# An antibody Fv against a bacterial DUF503 protein

Our target is a bacterial DUF503 domain-containing protein.

Target sequence: MVVAVLELTLTFYAESLKDKRSVVKRVLSRARSEFNVSAAEVDELDNPGGAVVAFSSVGSDRRYLEGQIMKLEEFVDRLEIAEIVDAHRELLNL

Starting Fv, numbered sequentially along each chain: VH: QVQLQQPGAELVKPGASVKLSCKASGYTFTNYDMHWVKQRPGRGLEWIGRIIPRLDLTKYNEKFKSKATLTVDKPSSTAYMQLSSLTSEDSAVYYCARGGKNNIIALGYWGQGTTVTVSS VL: QAVVTQESALTTSPGETVTLTCRSSTGDLTEDHPVNWVQEKPDHLFTGLIGGDNERFPGVPARFSGSLIGNKAALTITGAQTEDEAIYFCALKTEKQKVFGGGTKLTVL

In silico complex, binder last:
Amino acid sequence: MVVAVLELTLTFYAESLKDKRSVVKRVLSRARSEFNVSAAEVDELDNPGGAVVAFSSVGSDRRYLEGQIMKLEEFVDRLEIAEIVDAHRELLNL
Amino acid sequence: QVQLQQPGAELVKPGASVKLSCKASGYTFTNYDMHWVKQRPGRGLEWIGRIIPRLDLTKYNEKFKSKATLTVDKPSSTAYMQLSSLTSEDSAVYYCARGGKNNIIALGYWGQGTTVTVSS
Amino acid sequence: QAVVTQESALTTSPGETVTLTCRSSTGDLTEDHPVNWVQEKPDHLFTGLIGGDNERFPGVPARFSGSLIGNKAALTITGAQTEDEAIYFCALKTEKQKVFGGGTKLTVL
Repeated sequence: MVVAVLELTLTFYAESLKDKRSVVKRVLSRARSEFNVSAAEVDELDNPGGAVVAFSSVGSDRRYLEGQIMKLEEFVDRLEIAEIVDAHRELLNL
Repeated sequence: QVQLQQPGAELVKPGASVKLSCKASGYTFTNYDMHWVKQRPGRGLEWIGRIIPRLDLTKYNEKFKSKATLTVDKPSSTAYMQLSSLTSEDSAVYYCARGGKNNIIALGYWGQGTTVTVSS
Repeated sequence: QAVVTQESALTTSPGETVTLTCRSSTGDLTEDHPVNWVQEKPDHLFTGLIGGDNERFPGVPARFSGSLIGNKAALTITGAQTEDEAIYFCALKTEKQKVFGGGTKLTVL
């Protein structure tokens, strides 16, 4: 069993935590509608100007999962809702 | 009124470096990314990179990673691009451009460009 | 190696509606592919027209609009005017890089 994890550090211009949560919700919602992934904000929760979001999926094919998280990162970047300032990718054999 | 002021021209020799400036006014400098674009006659536009002034954080087009260095001076609201090891291929007009709020691809406001001429 | 393709030249007349298109070599453009439109007038005068949200930048005339037509991005000028004679570039992000189209020279006769 292979588990893929993609962690993205995002920045954006928001004046309040309410505005930030709207931005983050859009990123997570668009990603889940296009990809079969679990998604959540996982860090920087109290930072109006940034967030860390994570995505995960499970499968049996390592190459397929690697391709999926690469496409997911490109998708989030292409949306132009937030700027990706760091990305961490990990595949776990369990 | 958003304005981006650039020097009109720079004449430089091959092998030298040049530092181009872009003085921003009419908005909060740290609230927007600054982009740099190259234009050669008849060859369209090439994106060089962008800097996030709030984070002092850069991203480059792979073609320009060893050519261009982007910096900012926040107190003066000025963005800089240094071009190194100049060749004739670097002769072009260079623009700074600012995007919209939460719309970072949309280059709405442009400087008038600096014409860099690399000649012996 | 992404290529963004635009018509190289178009001719229109004052009062006509004209549509410029923008296509990516990496695939079809959808609602998830923001496209920026910019205008170049003589002496290197660049002005952003349309943001990736298809909103006009401040001061841009209402005759300019951005849209998605089929698998391409489109800039429509409804009721072209002689001052609209210019070069129009689209820009989009592909393979994590901002890429400009080659530009469309619009002539208004």

Every structure and change in binding here is a computational prediction, not an experimental observation.

## CDR-H2, CDR-L1 and CDR-H1

We begin with VH Leu55Asn, in CDR-H2, and predicted binding is reduced. The leucine rests against target Thr11; with asparagine there, the model cannot settle on a bound arrangement. A polar amide is probably a poor replacement for that nonpolar contact. The starting design remains the incumbent, our best so far and the parent of the next mutant.

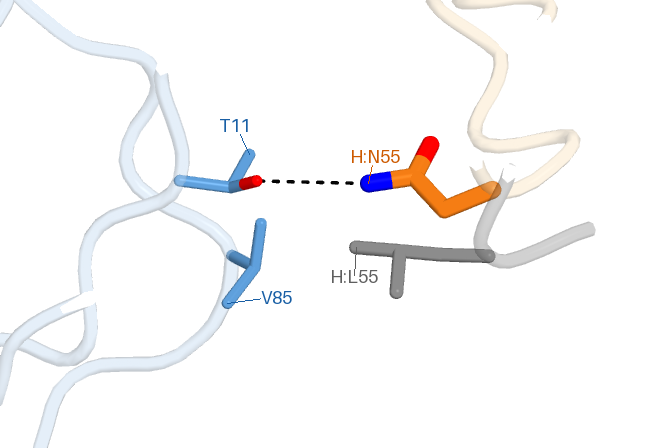
VH Leu55Asn beside target Thr11 and Val85, with the old side chain gray, the new one orange and target residues blue. In every panel, a dashed line is a polar contact in that particular model; only those that persist from model to model count as bonds in the text.

VL Asp32Asn, in CDR-L1, scores above the incumbent. The aspartate forms a salt bridge with target Arg30, but it also sits near the negative charge of target Glu34. Asparagine hydrogen bonds to the same arginine and keeps the packing against target Phe75 and Leu79. Relief from repulsion seems to be worth more than the salt bridge, and we carry this substitution forward.

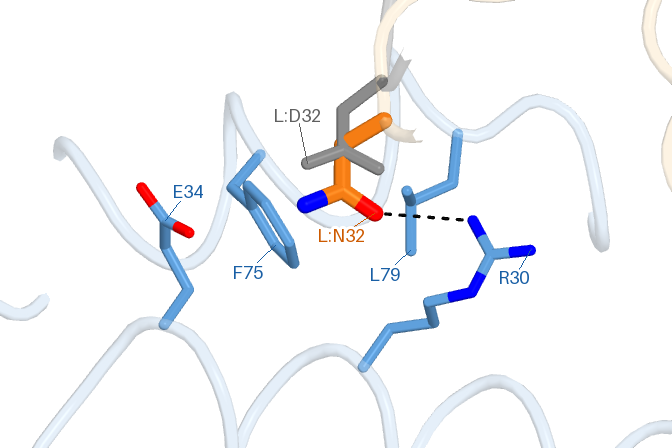
VL Asp32Asn among target Arg30, Glu34, Phe75 and Leu79.

Back in CDR-H2, VH Arg54Ser scores far below the new incumbent. The arginine hydrogen bonds to target Thr11 and to the backbone of target Phe12. Serine is presumably too short to reach them, and the mutant cannot be placed reliably on the target.

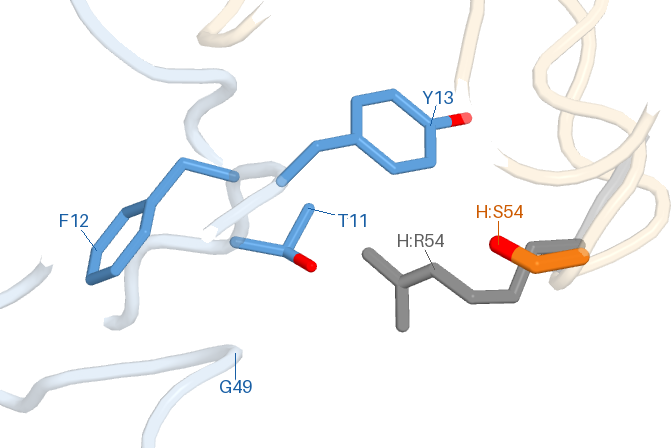
VH Arg54Ser with target Thr11, Phe12, Tyr13 and Gly49.

With VH Asn31Arg, in CDR-H1, predicted binding is greatly reduced. The asparagine only grazes target Tyr13, so there is little contact to lose. A long, charged side chain may be hard to accommodate here, but without a trustworthy model of the mutant complex, that remains a guess.

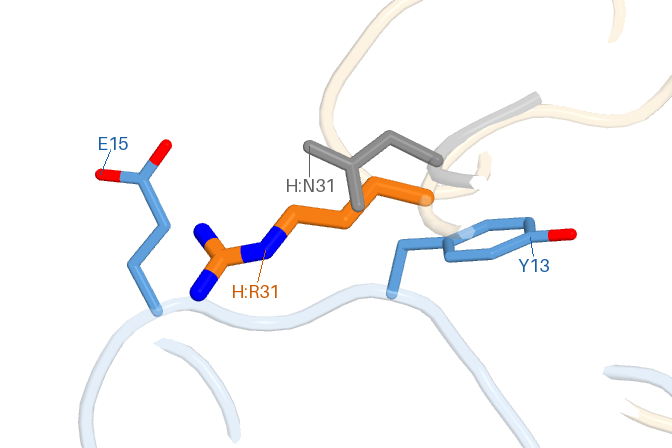
VH Asn31Arg near target Tyr13 and Glu15.

## CDR-H3 and the target's Glu80 loop

Now take VH Asn103Asp, which scores far below the incumbent. The asparagine makes glancing contact with target Glu80, and the mutant's binding geometry is uncertain. The likely trouble is a new negative charge beside that glutamate. Notice that aspartate and asparagine are nearly the same shape, so exchanging them is largely a test of charge.

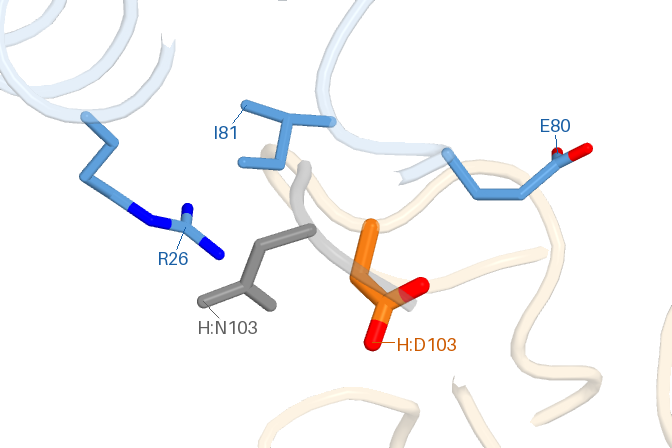
VH Asn103Asp with target Arg26, Glu80 and Ile81.

Two residues along, VH Ile105Asn improves predicted binding. The isoleucine lies against target Glu80 and hydrogen bonds to it through the backbone; asparagine keeps only the packing. The salt bridge from VH Lys59 to target Asp77 also goes. In exchange, VH Ile104 gains contact with target Ile81 and Ala82, and VH Lys101 with target Tyr13. The benefit may therefore come from how the whole loop settles. This mutant becomes the incumbent.

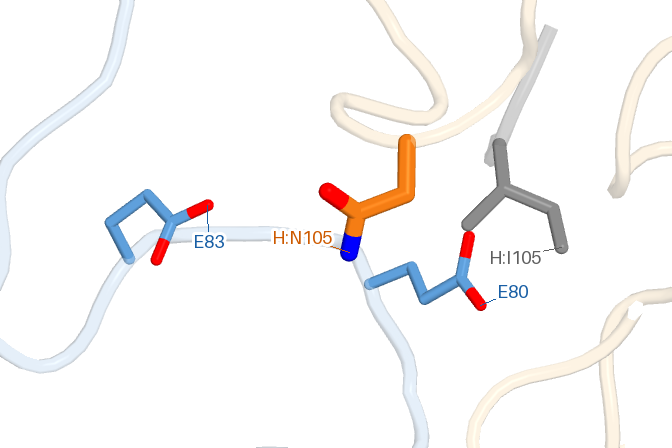
VH Ile105Asn beside target Glu80 and Glu83.

Next door, VH Ile104Phe leaves predicted binding essentially unchanged. Isoleucine spreads across target Glu80, Ile81, Ala82 and Glu83, whereas phenylalanine packs against only the first, keeping the backbone hydrogen bond there. New salt bridges may make up the difference: VH Lys59 pairs with target Asp77 and Glu83, and VL Lys98 with target Glu80. We keep isoleucine.

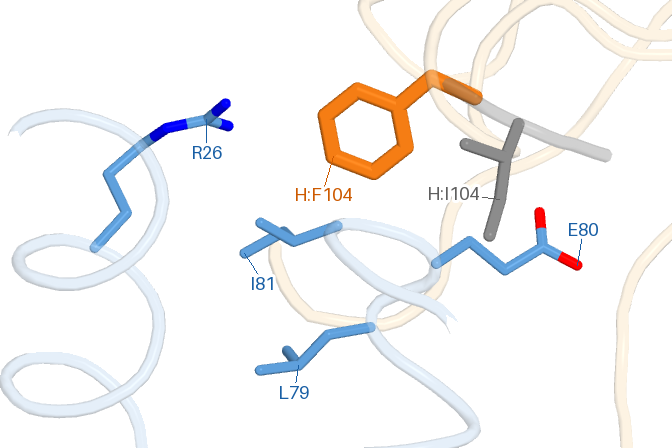
VH Ile104Phe, with the old binder laid onto the new pose, near target Arg26, Leu79, Glu80 and Ile81.

## The target's helices and strands

In CDR-L1, VL Glu31Trp scores below the incumbent. The glutamate uses its backbone to hydrogen bond with target Arg30. Tryptophan leans against that arginine instead, and VH Ile104 loses contact with target Ile81. The large ring apparently does not repay those losses.

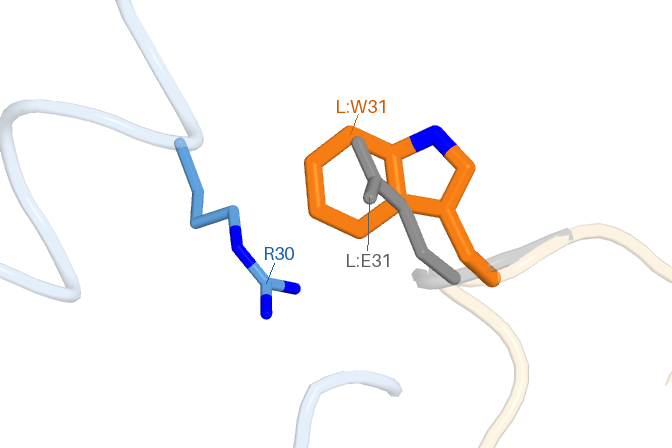
VL Glu31Trp next to target Arg30.

Moving to CDR-L3, we find that VL Glu95Thr reduces predicted binding. A backbone hydrogen bond to target Glu74 gives way to a faint contact with target Asp77. The neighbours suffer too: VL Lys93 stops packing against target Asp77, and VL Lys96 loses its salt bridge to target Glu73. Threonine branches close to the backbone and may shift the loop.

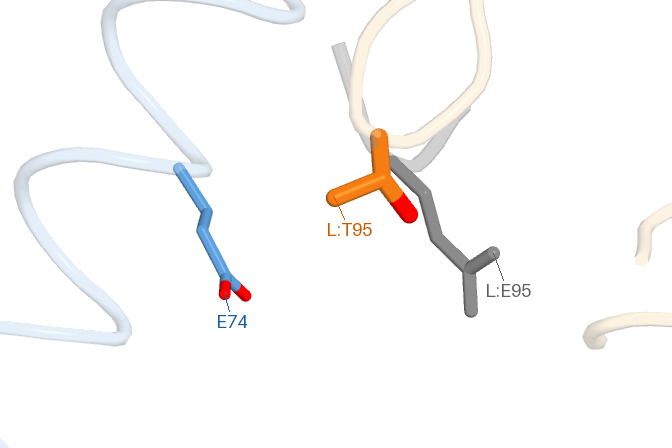
VL Glu95Thr next to target Glu74.

VH Arg54Phe scores below the incumbent. The ring finds target Tyr13 to rest on, but it cannot replace arginine's hydrogen bond to target Thr11. Across the interface, VL Glu95 also loses its bond to target Glu74. Aromatic packing looks like a poor trade for polar reach here.

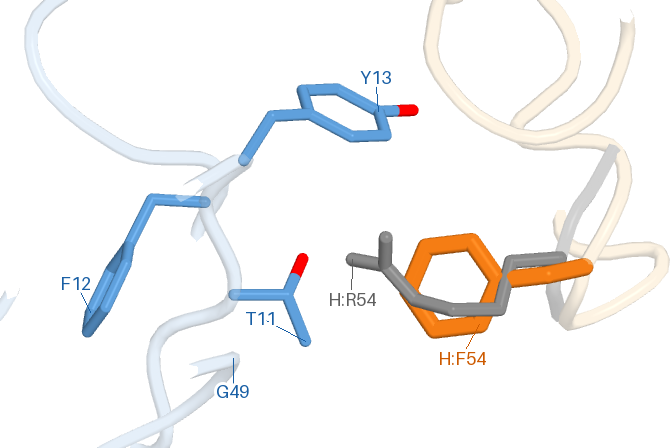
VH Arg54Phe with target Thr11, Phe12, Tyr13 and Gly49.

With VL Thr94Tyr, in CDR-L3, predicted binding is about the same. Both side chains merely brush target Glu74. Elsewhere, gains and losses seem to cancel: VH Arg50 and VH Lys101 add packing and VL Lys98 adds a salt bridge, while VH Ile104 lets go of target Glu80 and Ile81. Threonine stays.

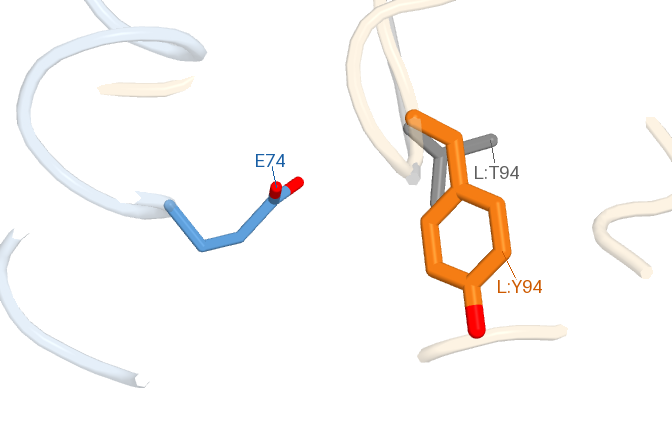
VL Thr94Tyr near target Glu74.

VH Leu57Phe, in CDR-H2, scores level with the incumbent. Either hydrophobic side chain sits against target Val85, and the other contacts hold. The position appears to have room for a ring without rewarding it, so we retain leucine.

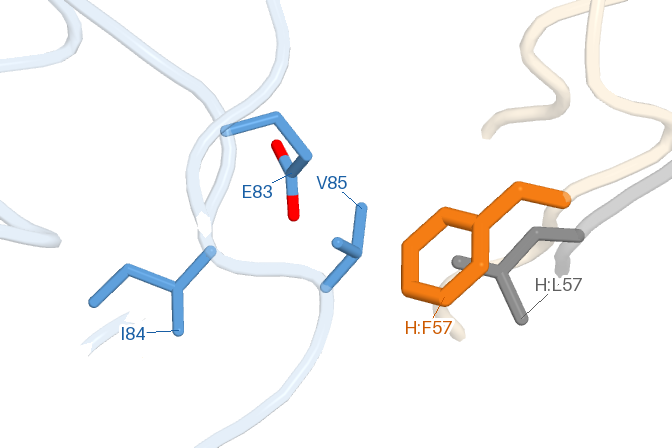
VH Leu57Phe alongside target Glu83, Ile84 and Val85.

In the same loop, VH Arg54Leu reduces predicted binding. The hydrogen bond to target Thr11 disappears, and leucine finds no lasting partner. VH Ile104 also loses its packing along target Glu80, Ile81 and Ala82. Salt bridges gained by VH Lys59 and VL Lys98 evidently fail to compensate.

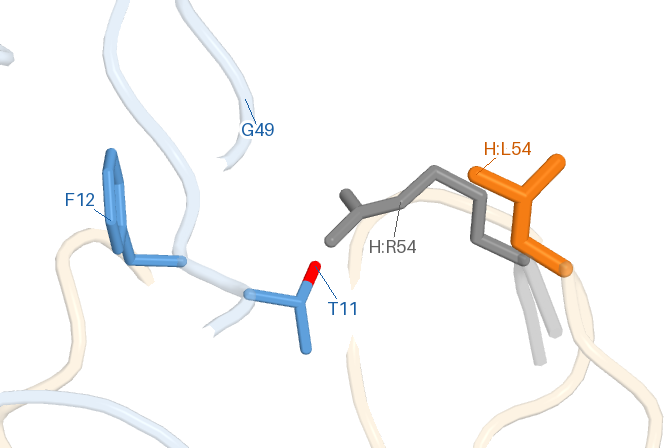
VH Arg54Leu with target Thr11, Phe12 and Gly49.

## CDR-L3 and the target's acidic helix

Now consider VL Lys96Tyr, which scores far above the incumbent. Lysine forms a salt bridge with target Glu73, but lies near the positive charge of target Arg89. Tyrosine packs across target Glu73, Glu74 and Asp77 and hydrogen bonds to the backbone of that Glu74. You might expect an acidic surface to prefer lysine, yet acidic side chains also offer carbon atoms for a ring to lie on. Broader packing, the new bond and reduced repulsion probably all contribute. This is our new incumbent.

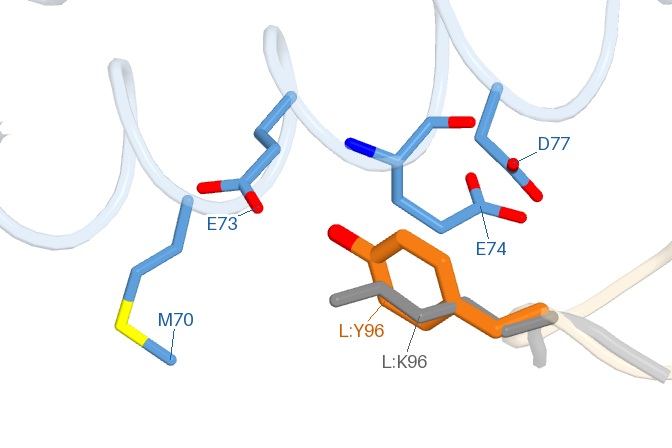
VL Lys96Tyr with target Met70, Glu73, Glu74 and Asp77.

At the same position, VL Tyr96Pro sharply reduces predicted binding. Proline sustains none of tyrosine's contacts. VL Lys93 also loses its packing against target Asp77, and VL Glu95 its bond to target Glu74, suggesting that proline's constrained backbone disturbs the surrounding loop.

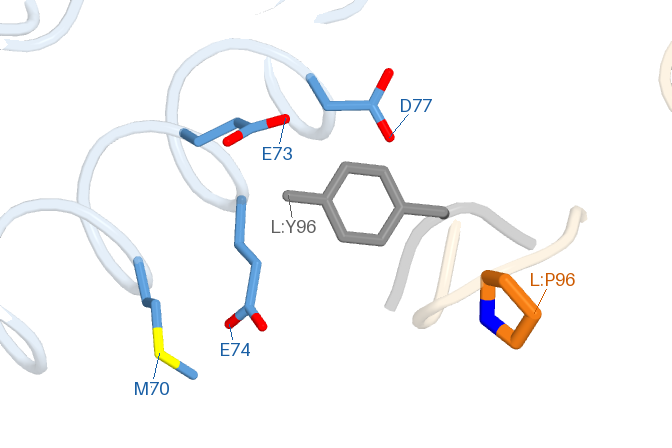
VL Tyr96Pro with target Met70, Glu73, Glu74 and Asp77.

## Around target Thr11, Tyr13 and Arg30

VH Arg54Glu reverses a charge and scores below the incumbent. Glutamate makes no persistent contact in place of the bond to target Thr11, and VH Asp33 stops packing against target Tyr13. Serine, phenylalanine, leucine and glutamate all fall short here, which points to a need for arginine's combination of length and hydrogen bond donors.

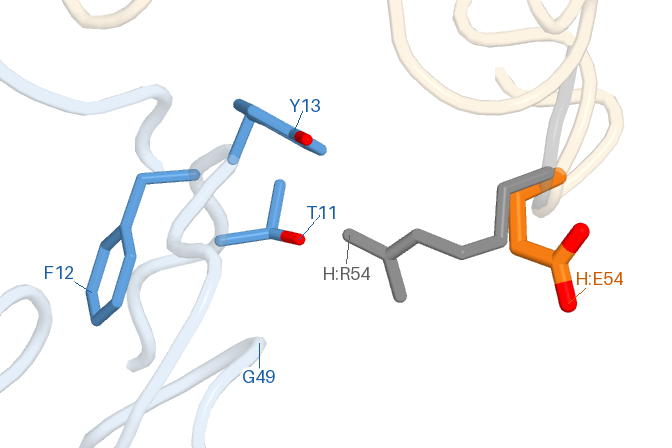
VH Arg54Glu with target Thr11, Phe12, Tyr13 and Gly49.

For VH Asp33Ser, in CDR-H1, predicted binding is reduced. The aspartate sits near a like charge, target Glu83, but it also hydrogen bonds to and packs against target Tyr13. Serine gives up both contacts, and VH Ile104, VL Pro34 and VL Lys93 each lose an interaction with target Glu80. Those losses seem to outweigh any relief from repulsion.

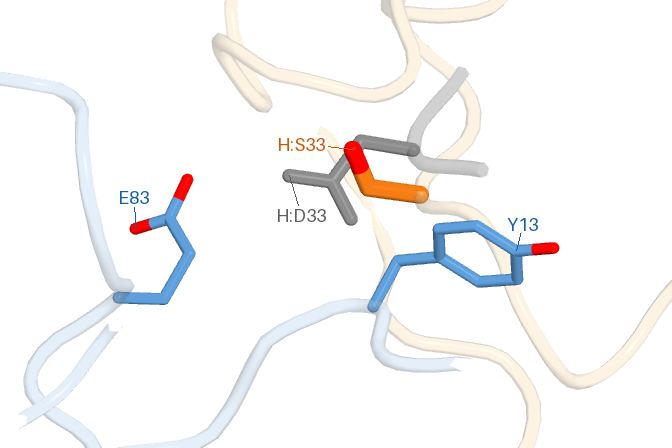
VH Asp33Ser near target Tyr13 and Glu83.

VL Asn32Asp restores the starting residue and scores below the incumbent. The salt bridge to target Arg30 returns, along with the like charge near target Glu34, while packing stays the same. The predicted preference for the neutral amide thus holds in two different backgrounds, and asparagine stays.

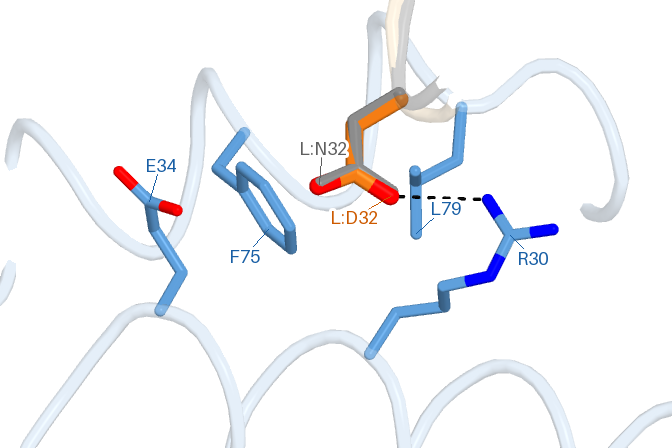
VL Asn32Asp among target Arg30, Glu34, Phe75 and Leu79.

## The whole interface

The best design overall carries VL Asp32Asn, VH Ile105Asn and VL Lys96Tyr. Its predicted binding is greatly improved over the start, and its interface is modelled with confidence.

Final sequence: VH: QVQLQQPGAELVKPGASVKLSCKASGYTFTNYDMHWVKQRPGRGLEWIGRIIPRLDLTKYNEKFKSKATLTVDKPSSTAYMQLSSLTSEDSAVYYCARGGKNNINALGYWGQGTTVTVSS VL: QAVVTQESALTTSPGETVTLTCRSSTGDLTENHPVNWVQEKPDHLFTGLIGGDNERFPGVPARFSGSLIGNKAALTITGAQTEDEAIYFCALKTEYQKVFGGGTKLTVL

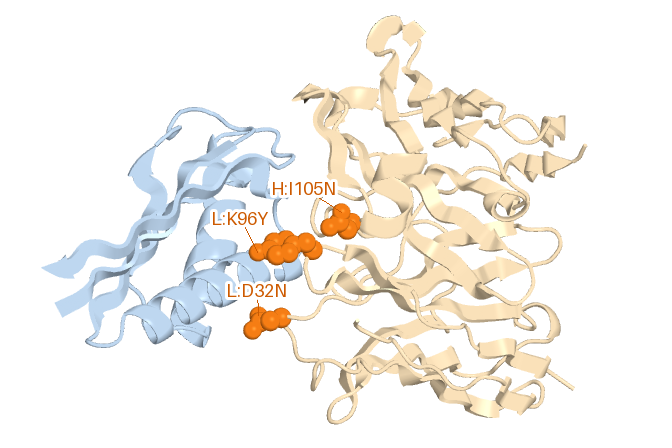
The final complex, with the target pale blue, the binder pale orange and side chains that differ from the start as orange spheres.

So what does this target want? Against its helices, the predictions favor neutral side chains that both pack and hydrogen bond: tyrosine at VL 96, across target Glu73, Glu74 and Asp77, and asparagine at VL 32, beside target Arg30. Each replaces a charged residue whose salt bridge comes with a like charge nearby.

Along the target's Glu80 loop, they favor asparagine at VH 105 and accept isoleucine or phenylalanine at VH 104. Around target Thr11 and Tyr13, they favor keeping the long donor VH Arg54, the nonpolar VH Leu55 and the hydrogen bonding VH Asp33. Either leucine or phenylalanine at VH 57 covers target Val85, and VL Glu31 and VL Glu95, which bond through their backbones, score above the replacements tried.

The predictions weigh most heavily against serine at VH 54, arginine at VH 31, aspartate at VH 103 and proline at VL 96. More broadly, they favor removing a charge that has a like-charged neighbour, provided the replacement still makes contacts of its own.